The starting design is a minibinder of 83 residues that lays its fourth strand alongside a strand of the target, a DUF4440 domain-containing protein from Gemmatimonas, and rests its second helix against a target helix. All structures and binding outcomes here come from computation, not measurement.

Target sequence: MPFRLTRPSCLIALALCFGGLAPRVRAQATPASPSDSAAAAATVERFHQALSAHDSVTAVSLLAYDALILESGVIESRADYVGHHLAADMKAGQGAKRTKTVLRVTVIGEVAYVVTKTATPATNADGSNGSDMAELMLLSKSGTGWTIRAVHWSSRRRRA

Starting design: MSLKERLAKAAIEHFKENFPDKKDKKIKAKVIHVDEKDNTYVVKVEVEGDPNYYFLFVKDNGEVEAIMKLGEEVAKEFEKELQ

Predicted structure:
């Protein structure tokens, strides 16, 4: 009889800041499987490709129902993102001159995070006025695949 | 030069722009997958002394839309997902 005893544990909780006597809950890390990491990476790529292809149905299907999209101090629900933001992202992804680079894929149990950098080429001859966007996607396992649960975007202008 | 060879060369040049610390290393590139629906070629890039594998998603005009940097075991599984 399979019985799942899940212990939500985090050794990172620092009681030292408050002199706390709270019991430490040990995180039990399941070794990340390469297939889980590959599937999480593939999910993020599929989302990026859906934006570039103007495939809103696919893009939305990869977002959890309760997903949050964070950018520039704004926090959007999935519905807000779809209603006010998604079309602009699809238009921005239309250009083939932007490169999205997945730099890190990490799986911890049934959660994954994926770090992506987007580089937009400089528009000035001296190499200035390009930009870099940092993207963090948090994913959770859903059946046999992954679902994007949170996205954070930040950007900065690249100096010459 | 075949299309695949041209796209592999384009991938190497784009890779060096995005990873300038690797530009003087020995770099191998080959097309490992073609998504015919999207005219996208997946080019696997290997770099001397670098344990990671890089997958570049290259359009048939040579433009690179995406790069994935993956460790060896994850890269093997990712290749399986492409097939």
């Amino acid at each position: 009889m399979p019985f799942r005893l899940t212990r939500p544990s985090c050794l990172i909780a620092l009681a030292l800041c408050f002199g706390g006597l709270a019991p430490r809950v040990r995180a039990q890390a399941t070794p990340a499987s390469p297939s889980d990491s590959a599937a999480a990476a593939a999910t993020v790529e599929r989302f990026h490709q859906a934006l570039s292809a103007h495939d809103s149905v696919t893009a939305v299907s990869l977002l959890a129902y309760d997903a949050l999209i964070l950018e520039s101090g704004v926090i959007e629900s999935r519905a807000d993102y779809v209603g006010h933001h998604l079309a602009a992202d699809m238009k921005a992804g239309q250009g083939a001159k932007r490169t999205k680079t997945v730099l890190r894929v990490t799986v911890i149990g049934e959660v994954a995070y994926v770090v992506t950098k987007t580089a937009t080429p400089a528009t000035n001859a001296d190499g200035s006025n390009g930009s870099d966007m940092a993207e963090l996607m948090l994913l959770s396992k859903s059946g046999t695949g992954w679902t994007i649960r949170a996205v954070h975007w930040s950007s900065r202008r690249r100096r010459a | 030069m075949s299309l695949k060879e041209r796209l592999a060369k384009a991938a190497i040049e784009h890779f060096k722009e995005n990873f300038p610390d690797k530009k003087d290393k020995k770099i191998k590139a080959k097309v490992i997958h073609v998504d015919e629906k999207d005219n996208t070629y997946v080019v696997k890039v290997e770099v001397e002394g670098d344990p990671n594998y890089y997958f570049l998603f290259v359009k048939d005009n040579g433009e690179v839309e995406a790069i994935m940097k993956l460790g060896e075991e994850v890269a093997k599984e990712f290749e399986k997902e492409l097939q």

Backbone hydrogen bonds join binder Glu65, Ile67 and Lys69 to target Lys100 and Val102, while binder His14 and Val64 hydrogen-bond to target Thr99. The binder's second helix covers the target's small Pro34, Ser35, Ser37, Ala38 and Ala42. Every replacement is in the binder and is made on the current lead, initially this design.

Trial 1, p.Glu73Leu/p.Glu77Leu, sharply decreases predicted affinity. Both glutamates lie against target Pro34, with Glu77 also reaching Ser35. Leucine might seem a natural partner for proline, yet the variant has no reliable binding position, and the original contacts do not explain why.

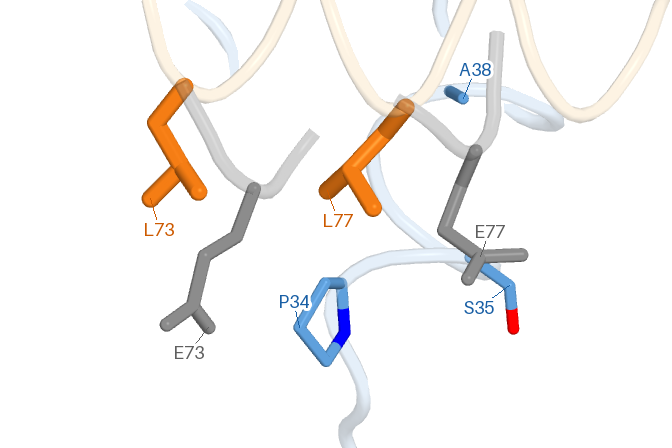
p.Glu73Leu/p.Glu77Leu beside target Pro34, Ser35 and Ala38, with old side chains gray, new ones orange and target residues blue. These views use one predicted model apiece and draw its polar contacts as dashes; a bond that most other predictions lack is treated as absent in the text.

With p.Phe57Ser/p.Glu73Trp in trial 2, predicted affinity decreases greatly. Phe57, on the binder's third strand, leans on target Glu45, and serine is probably too small to replace it. Bulky tryptophan could also crowd target Pro34. With no dependable model of the complex, both remain possibilities.

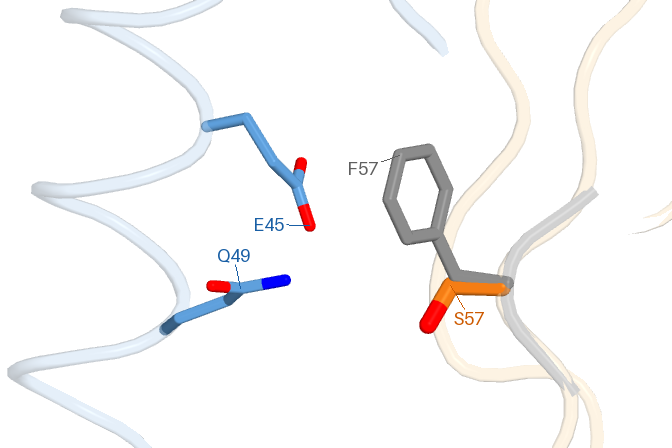
p.Phe57Ser, overlaid on the earlier design's pose, with target Glu45 and Gln49.

Trial 3 tests p.Asn18Ile/p.Ile67Gln, and predicted affinity decreases steeply. Asn18, in the binder's first helix, only grazes target Thr99 and Thr101, whereas Ile67 packs against both. Glutamine may suit the threonines' methyl groups less well, but this variant's placement is too uncertain to show it.

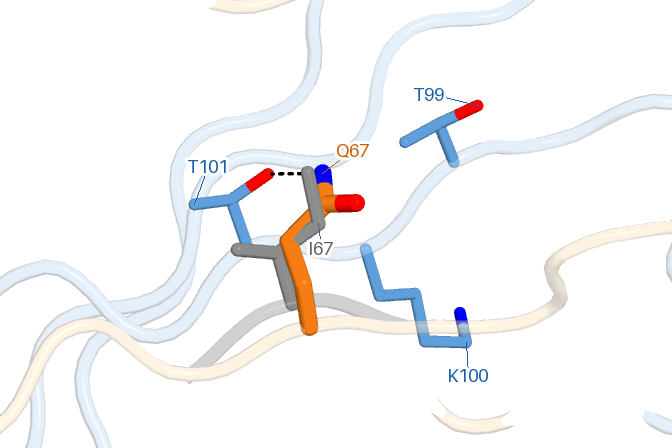
p.Ile67Gln with target Thr99, Lys100 and Thr101.

For p.Ala66Val/p.Ile67Val, trial 4 brings a large decrease in predicted affinity. Binder Ala66 just brushes target Glu45, Thr99 and Lys100. Valine favors strands, but here it adds bulk at 66 and removes a carbon at 67. Either could upset the fit, and no convincing complex emerges.

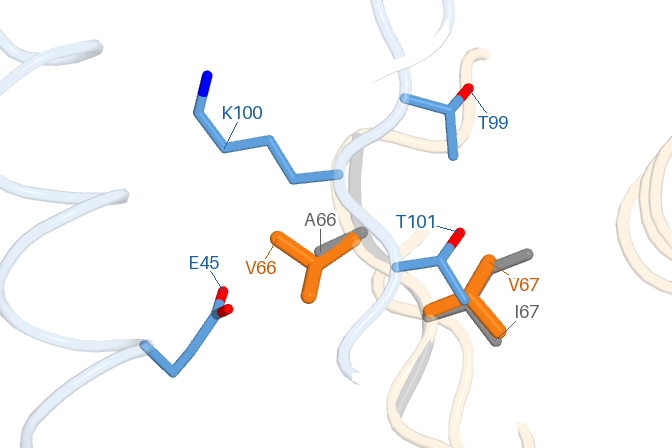
p.Ala66Val/p.Ile67Val, superimposed on the earlier pose, with target Glu45, Thr99, Lys100 and Thr101.

In trial 5, p.Glu63Phe/p.Glu65Ser increases predicted affinity and becomes the current lead. Glu63, in a binder loop, has no consistent partner, but phenylalanine meets target Lys97 and Arg98, whose long side chains can lie against a ring. Ser65 keeps the backbone bond to target Lys100. Elsewhere, binder Phe78 gains target Ala41 and binder Phe19 loses target Thr101. The new loop contact is a plausible cause, though neither replacement is tested alone.

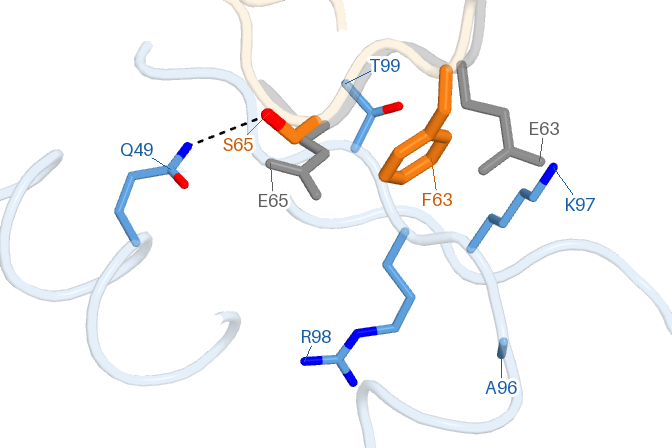
p.Glu63Phe/p.Glu65Ser with target Gln49, Ala96, Lys97, Arg98 and Thr99.

Trial 6 introduces p.Phe63Leu/p.Glu81Lys, which decreases predicted affinity substantially. Leu63 still touches target Lys97 but loses Arg98, and binder Phe78 slips off target Ala41. Lys81, in the second helix, contacts target Ala38 and Ala39 as glutamate does. Losing the ring may matter, although the charge reversal could too.

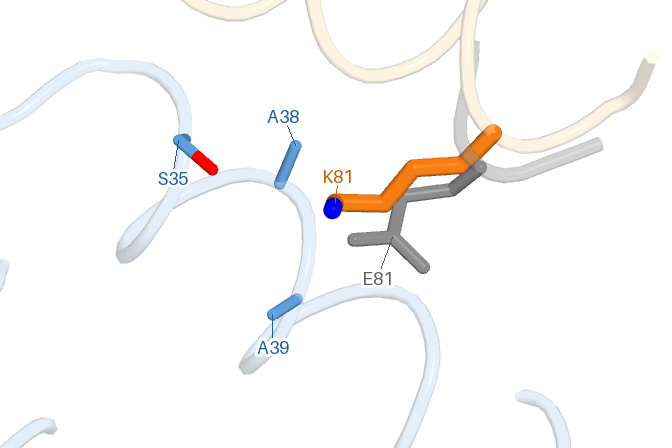
p.Glu81Lys with target Ser35, Ala38 and Ala39.

With p.Met68Ile/p.Glu77Tyr in trial 7, predicted affinity increases, and both replacements join the current lead. The partners are unchanged: target Glu45 and Val102 for Ile68, and target Pro34 and Ser35 for Tyr77. Binder Glu81 now also reaches target Ala42. Isoleucine may steady the fourth strand, and tyrosine may offer proline a flat face that leucine could not.

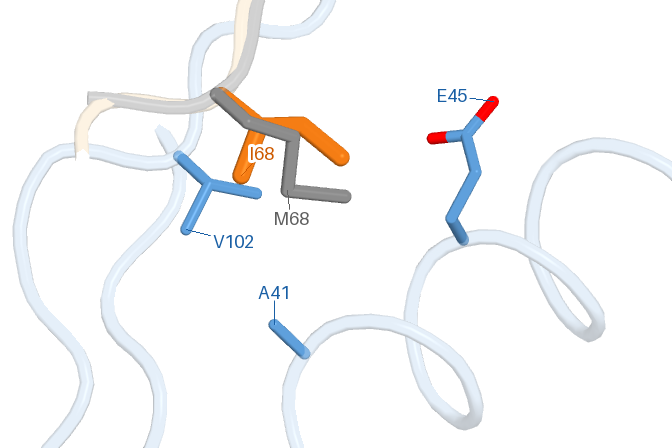
p.Met68Ile with target Ala41, Glu45 and Val102.

Trial 8, p.Leu70Arg/p.Tyr77Met, produces a marked decrease in predicted affinity. In the current lead, Leu70 on the fourth strand sits against target Val105. Arginine brings a charge to that nonpolar contact, while methionine removes the ring beside target Pro34. Either might explain why the variant cannot be placed with confidence.

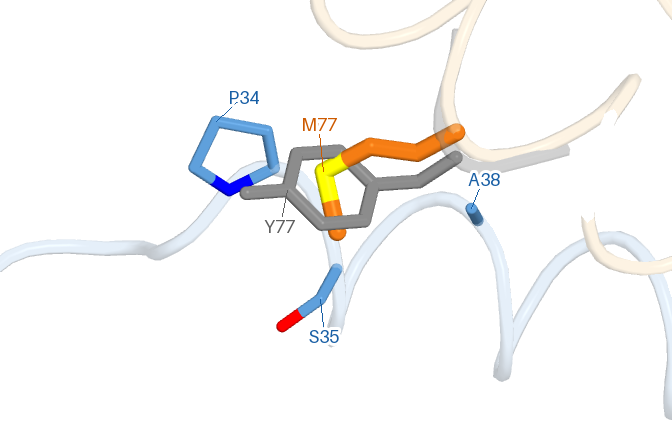
p.Tyr77Met, set onto the earlier pose, with target Pro34, Ser35 and Ala38.

After p.Phe57Leu/p.Phe63Met in trial 9, predicted affinity decreases heavily. Two rings disappear, one from target Glu45 and one from target Lys97 and Arg98, leaving no trustworthy binding arrangement. Both substitutes are hydrophobic, so shape may matter beyond greasiness at one or both sites.

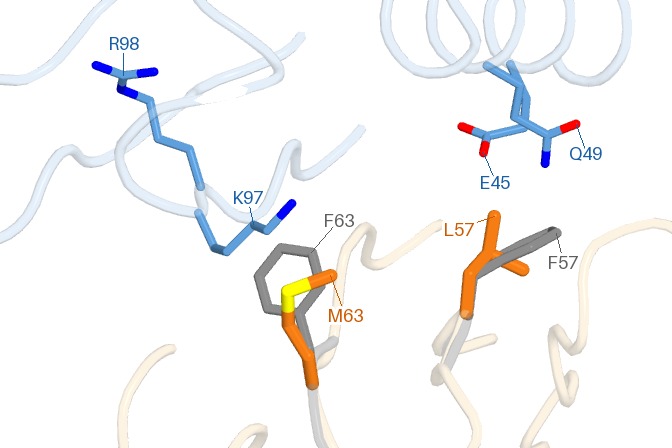
p.Phe57Leu/p.Phe63Met, overlaid on the earlier pose, with target Glu45, Gln49, Lys97 and Arg98.

Trial 10 makes p.Leu70Tyr/p.Glu81Asp, and the decrease in predicted affinity is large. Tyrosine may be too big beside target Val105. Aspartate is shorter and less comfortable in helices than the glutamate spanning target Ala38, Ala39 and Ala42. The modelled complex is too uncertain to separate these ideas.

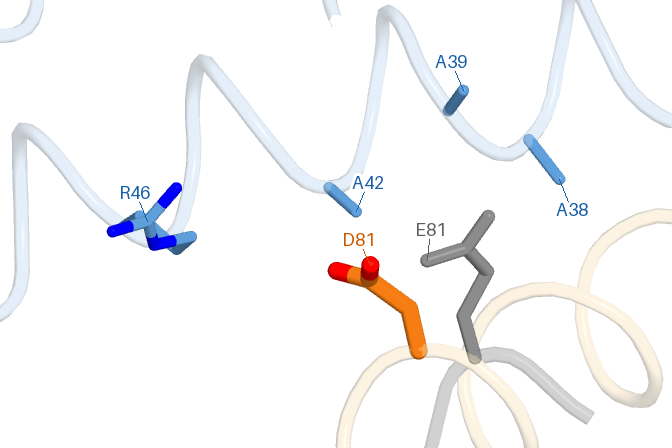
p.Glu81Asp with target Ala38, Ala39, Ala42 and Arg46.

In trial 11, p.Phe78Tyr/p.Glu81Met increases predicted affinity and is carried forward as the current lead. Tyr78, in the second helix, covers target Ala38, Ala41 and Ala42 just as phenylalanine does. Met81 keeps target Ala38 and Ala39 but gives up Ala42. The contacts alone do not explain the gain, though a long, uncharged side chain plausibly suits these alanines.

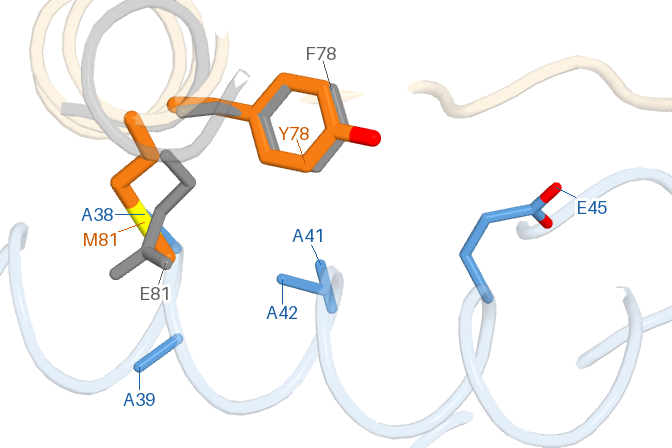
p.Phe78Tyr/p.Glu81Met with target Ala38, Ala39, Ala41, Ala42 and Glu45.

Trial 12, p.Phe19Met/p.Ile68Gln, strongly decreases predicted affinity. In the current lead, the loop residue Phe19 touches target Thr101 again, along with Leu103, and Ile68 lies against target Glu45 and Val102. Losing the ring or placing a polar amide beside valine could each contribute, and the binding position becomes unclear.

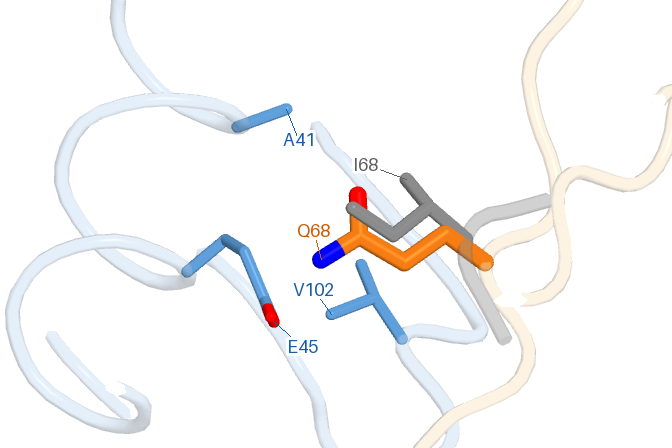
p.Ile68Gln, superimposed on the earlier pose, with target Ala41, Glu45 and Val102.

For p.Phe57Tyr/p.Ser65Glu in trial 13, predicted affinity decreases sharply. No reliable complex is modelled. Glutamate at 65 makes the backbone bond to target Lys100 in the starting design, so suspicion falls more on the hydroxyl added near target Glu45, without isolating it.

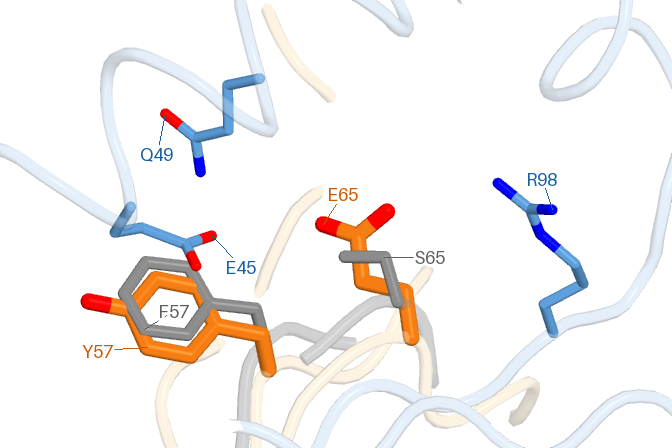
p.Phe57Tyr/p.Ser65Glu with target Glu45, Gln49 and Arg98.

Trial 14 tries p.Ile68Val/p.Lys69Val, giving a steep decrease in predicted affinity. Val68 may fill the space by target Glu45 and Val102 less well than isoleucine or methionine. Binder Lys69 bonds to Val102 through its backbone, which valine could also do, so that contact does not explain why the placement becomes doubtful.

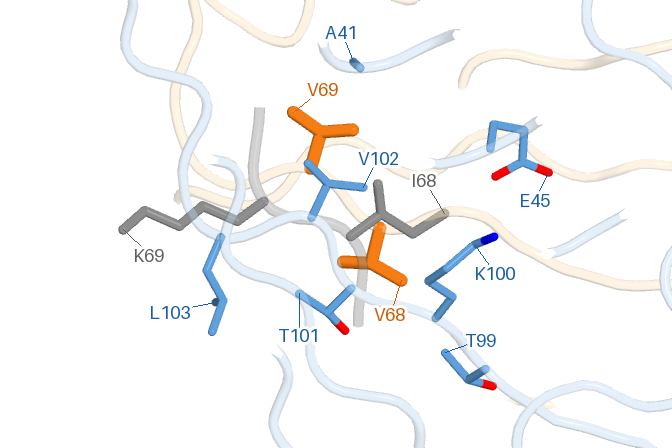
p.Ile68Val/p.Lys69Val with target Ala41, Glu45 and Thr99 through Leu103.

With p.Phe19Met/p.Met81Val in trial 15, predicted affinity decreases. Met19 loses target Leu103 and only skims Thr101. The short Val81 leaves target Ala38 and Ala39 and just grazes Ala42, so thinner packing at both sites is a likely reason. Because this variant keeps a definable position despite Met19, Gln68 probably contributes to the larger loss in trial 12.

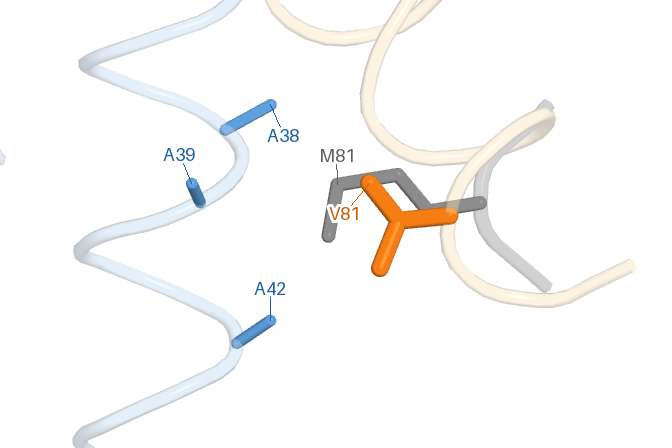
p.Met81Val with target Ala38, Ala39 and Ala42.

The best design overall is that of trial 11, carrying p.Glu63Phe/p.Glu65Ser/p.Met68Ile/p.Glu77Tyr/p.Phe78Tyr/p.Glu81Met. Its interface is confidently modelled, and its predicted affinity is far above that of the start.

Final design: MSLKERLAKAAIEHFKENFPDKKDKKIKAKVIHVDEKDNTYVVKVEVEGDPNYYFLFVKDNGFVSAIIKLGEEVAKYYEKMLQ

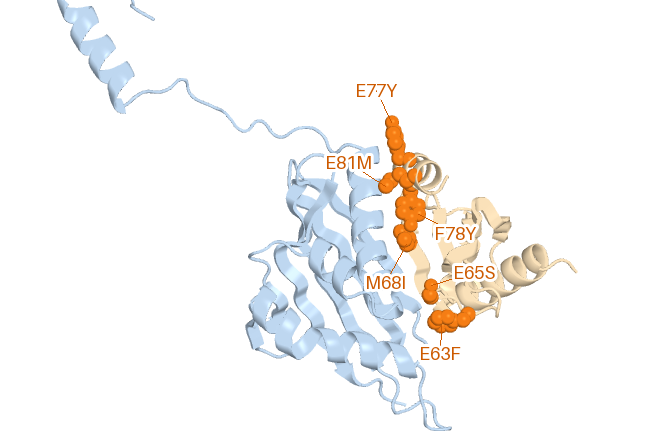
The whole final complex, with the target pale blue, the binder pale orange and side chains that differ from the start as orange spheres.

For this target, the predictions favor a binder strand whose backbone pairs with target Lys100 and Val102 through positions 65, 67 and 69, supported by hydrogen bonds from His14 and Val64 to target Thr99. Along that strand they favor nonpolar side chains of closely matched size: Ile67 against the target's threonines, Ile68 against its Val102 and Leu70 against its Val105. They favor phenylalanine at binder positions 19, 57 and 63, facing target Thr101 and Leu103, Glu45, and Lys97 and Arg98, respectively. Over the target helix, the preferred binder has Glu73, Val74 and Tyr77 around target Pro34, with Tyr78 and a long, uncharged Met81 covering the target's alanines.

The predictions argue against removing those rings, adding a hydroxyl at 57, shrinking 67 or 68 or making them polar, putting charge or bulk at 70, placing large hydrophobic residues at 73, and using a short or positively charged side chain at 81. Since replacements always come in pairs, each single-position preference remains an inference.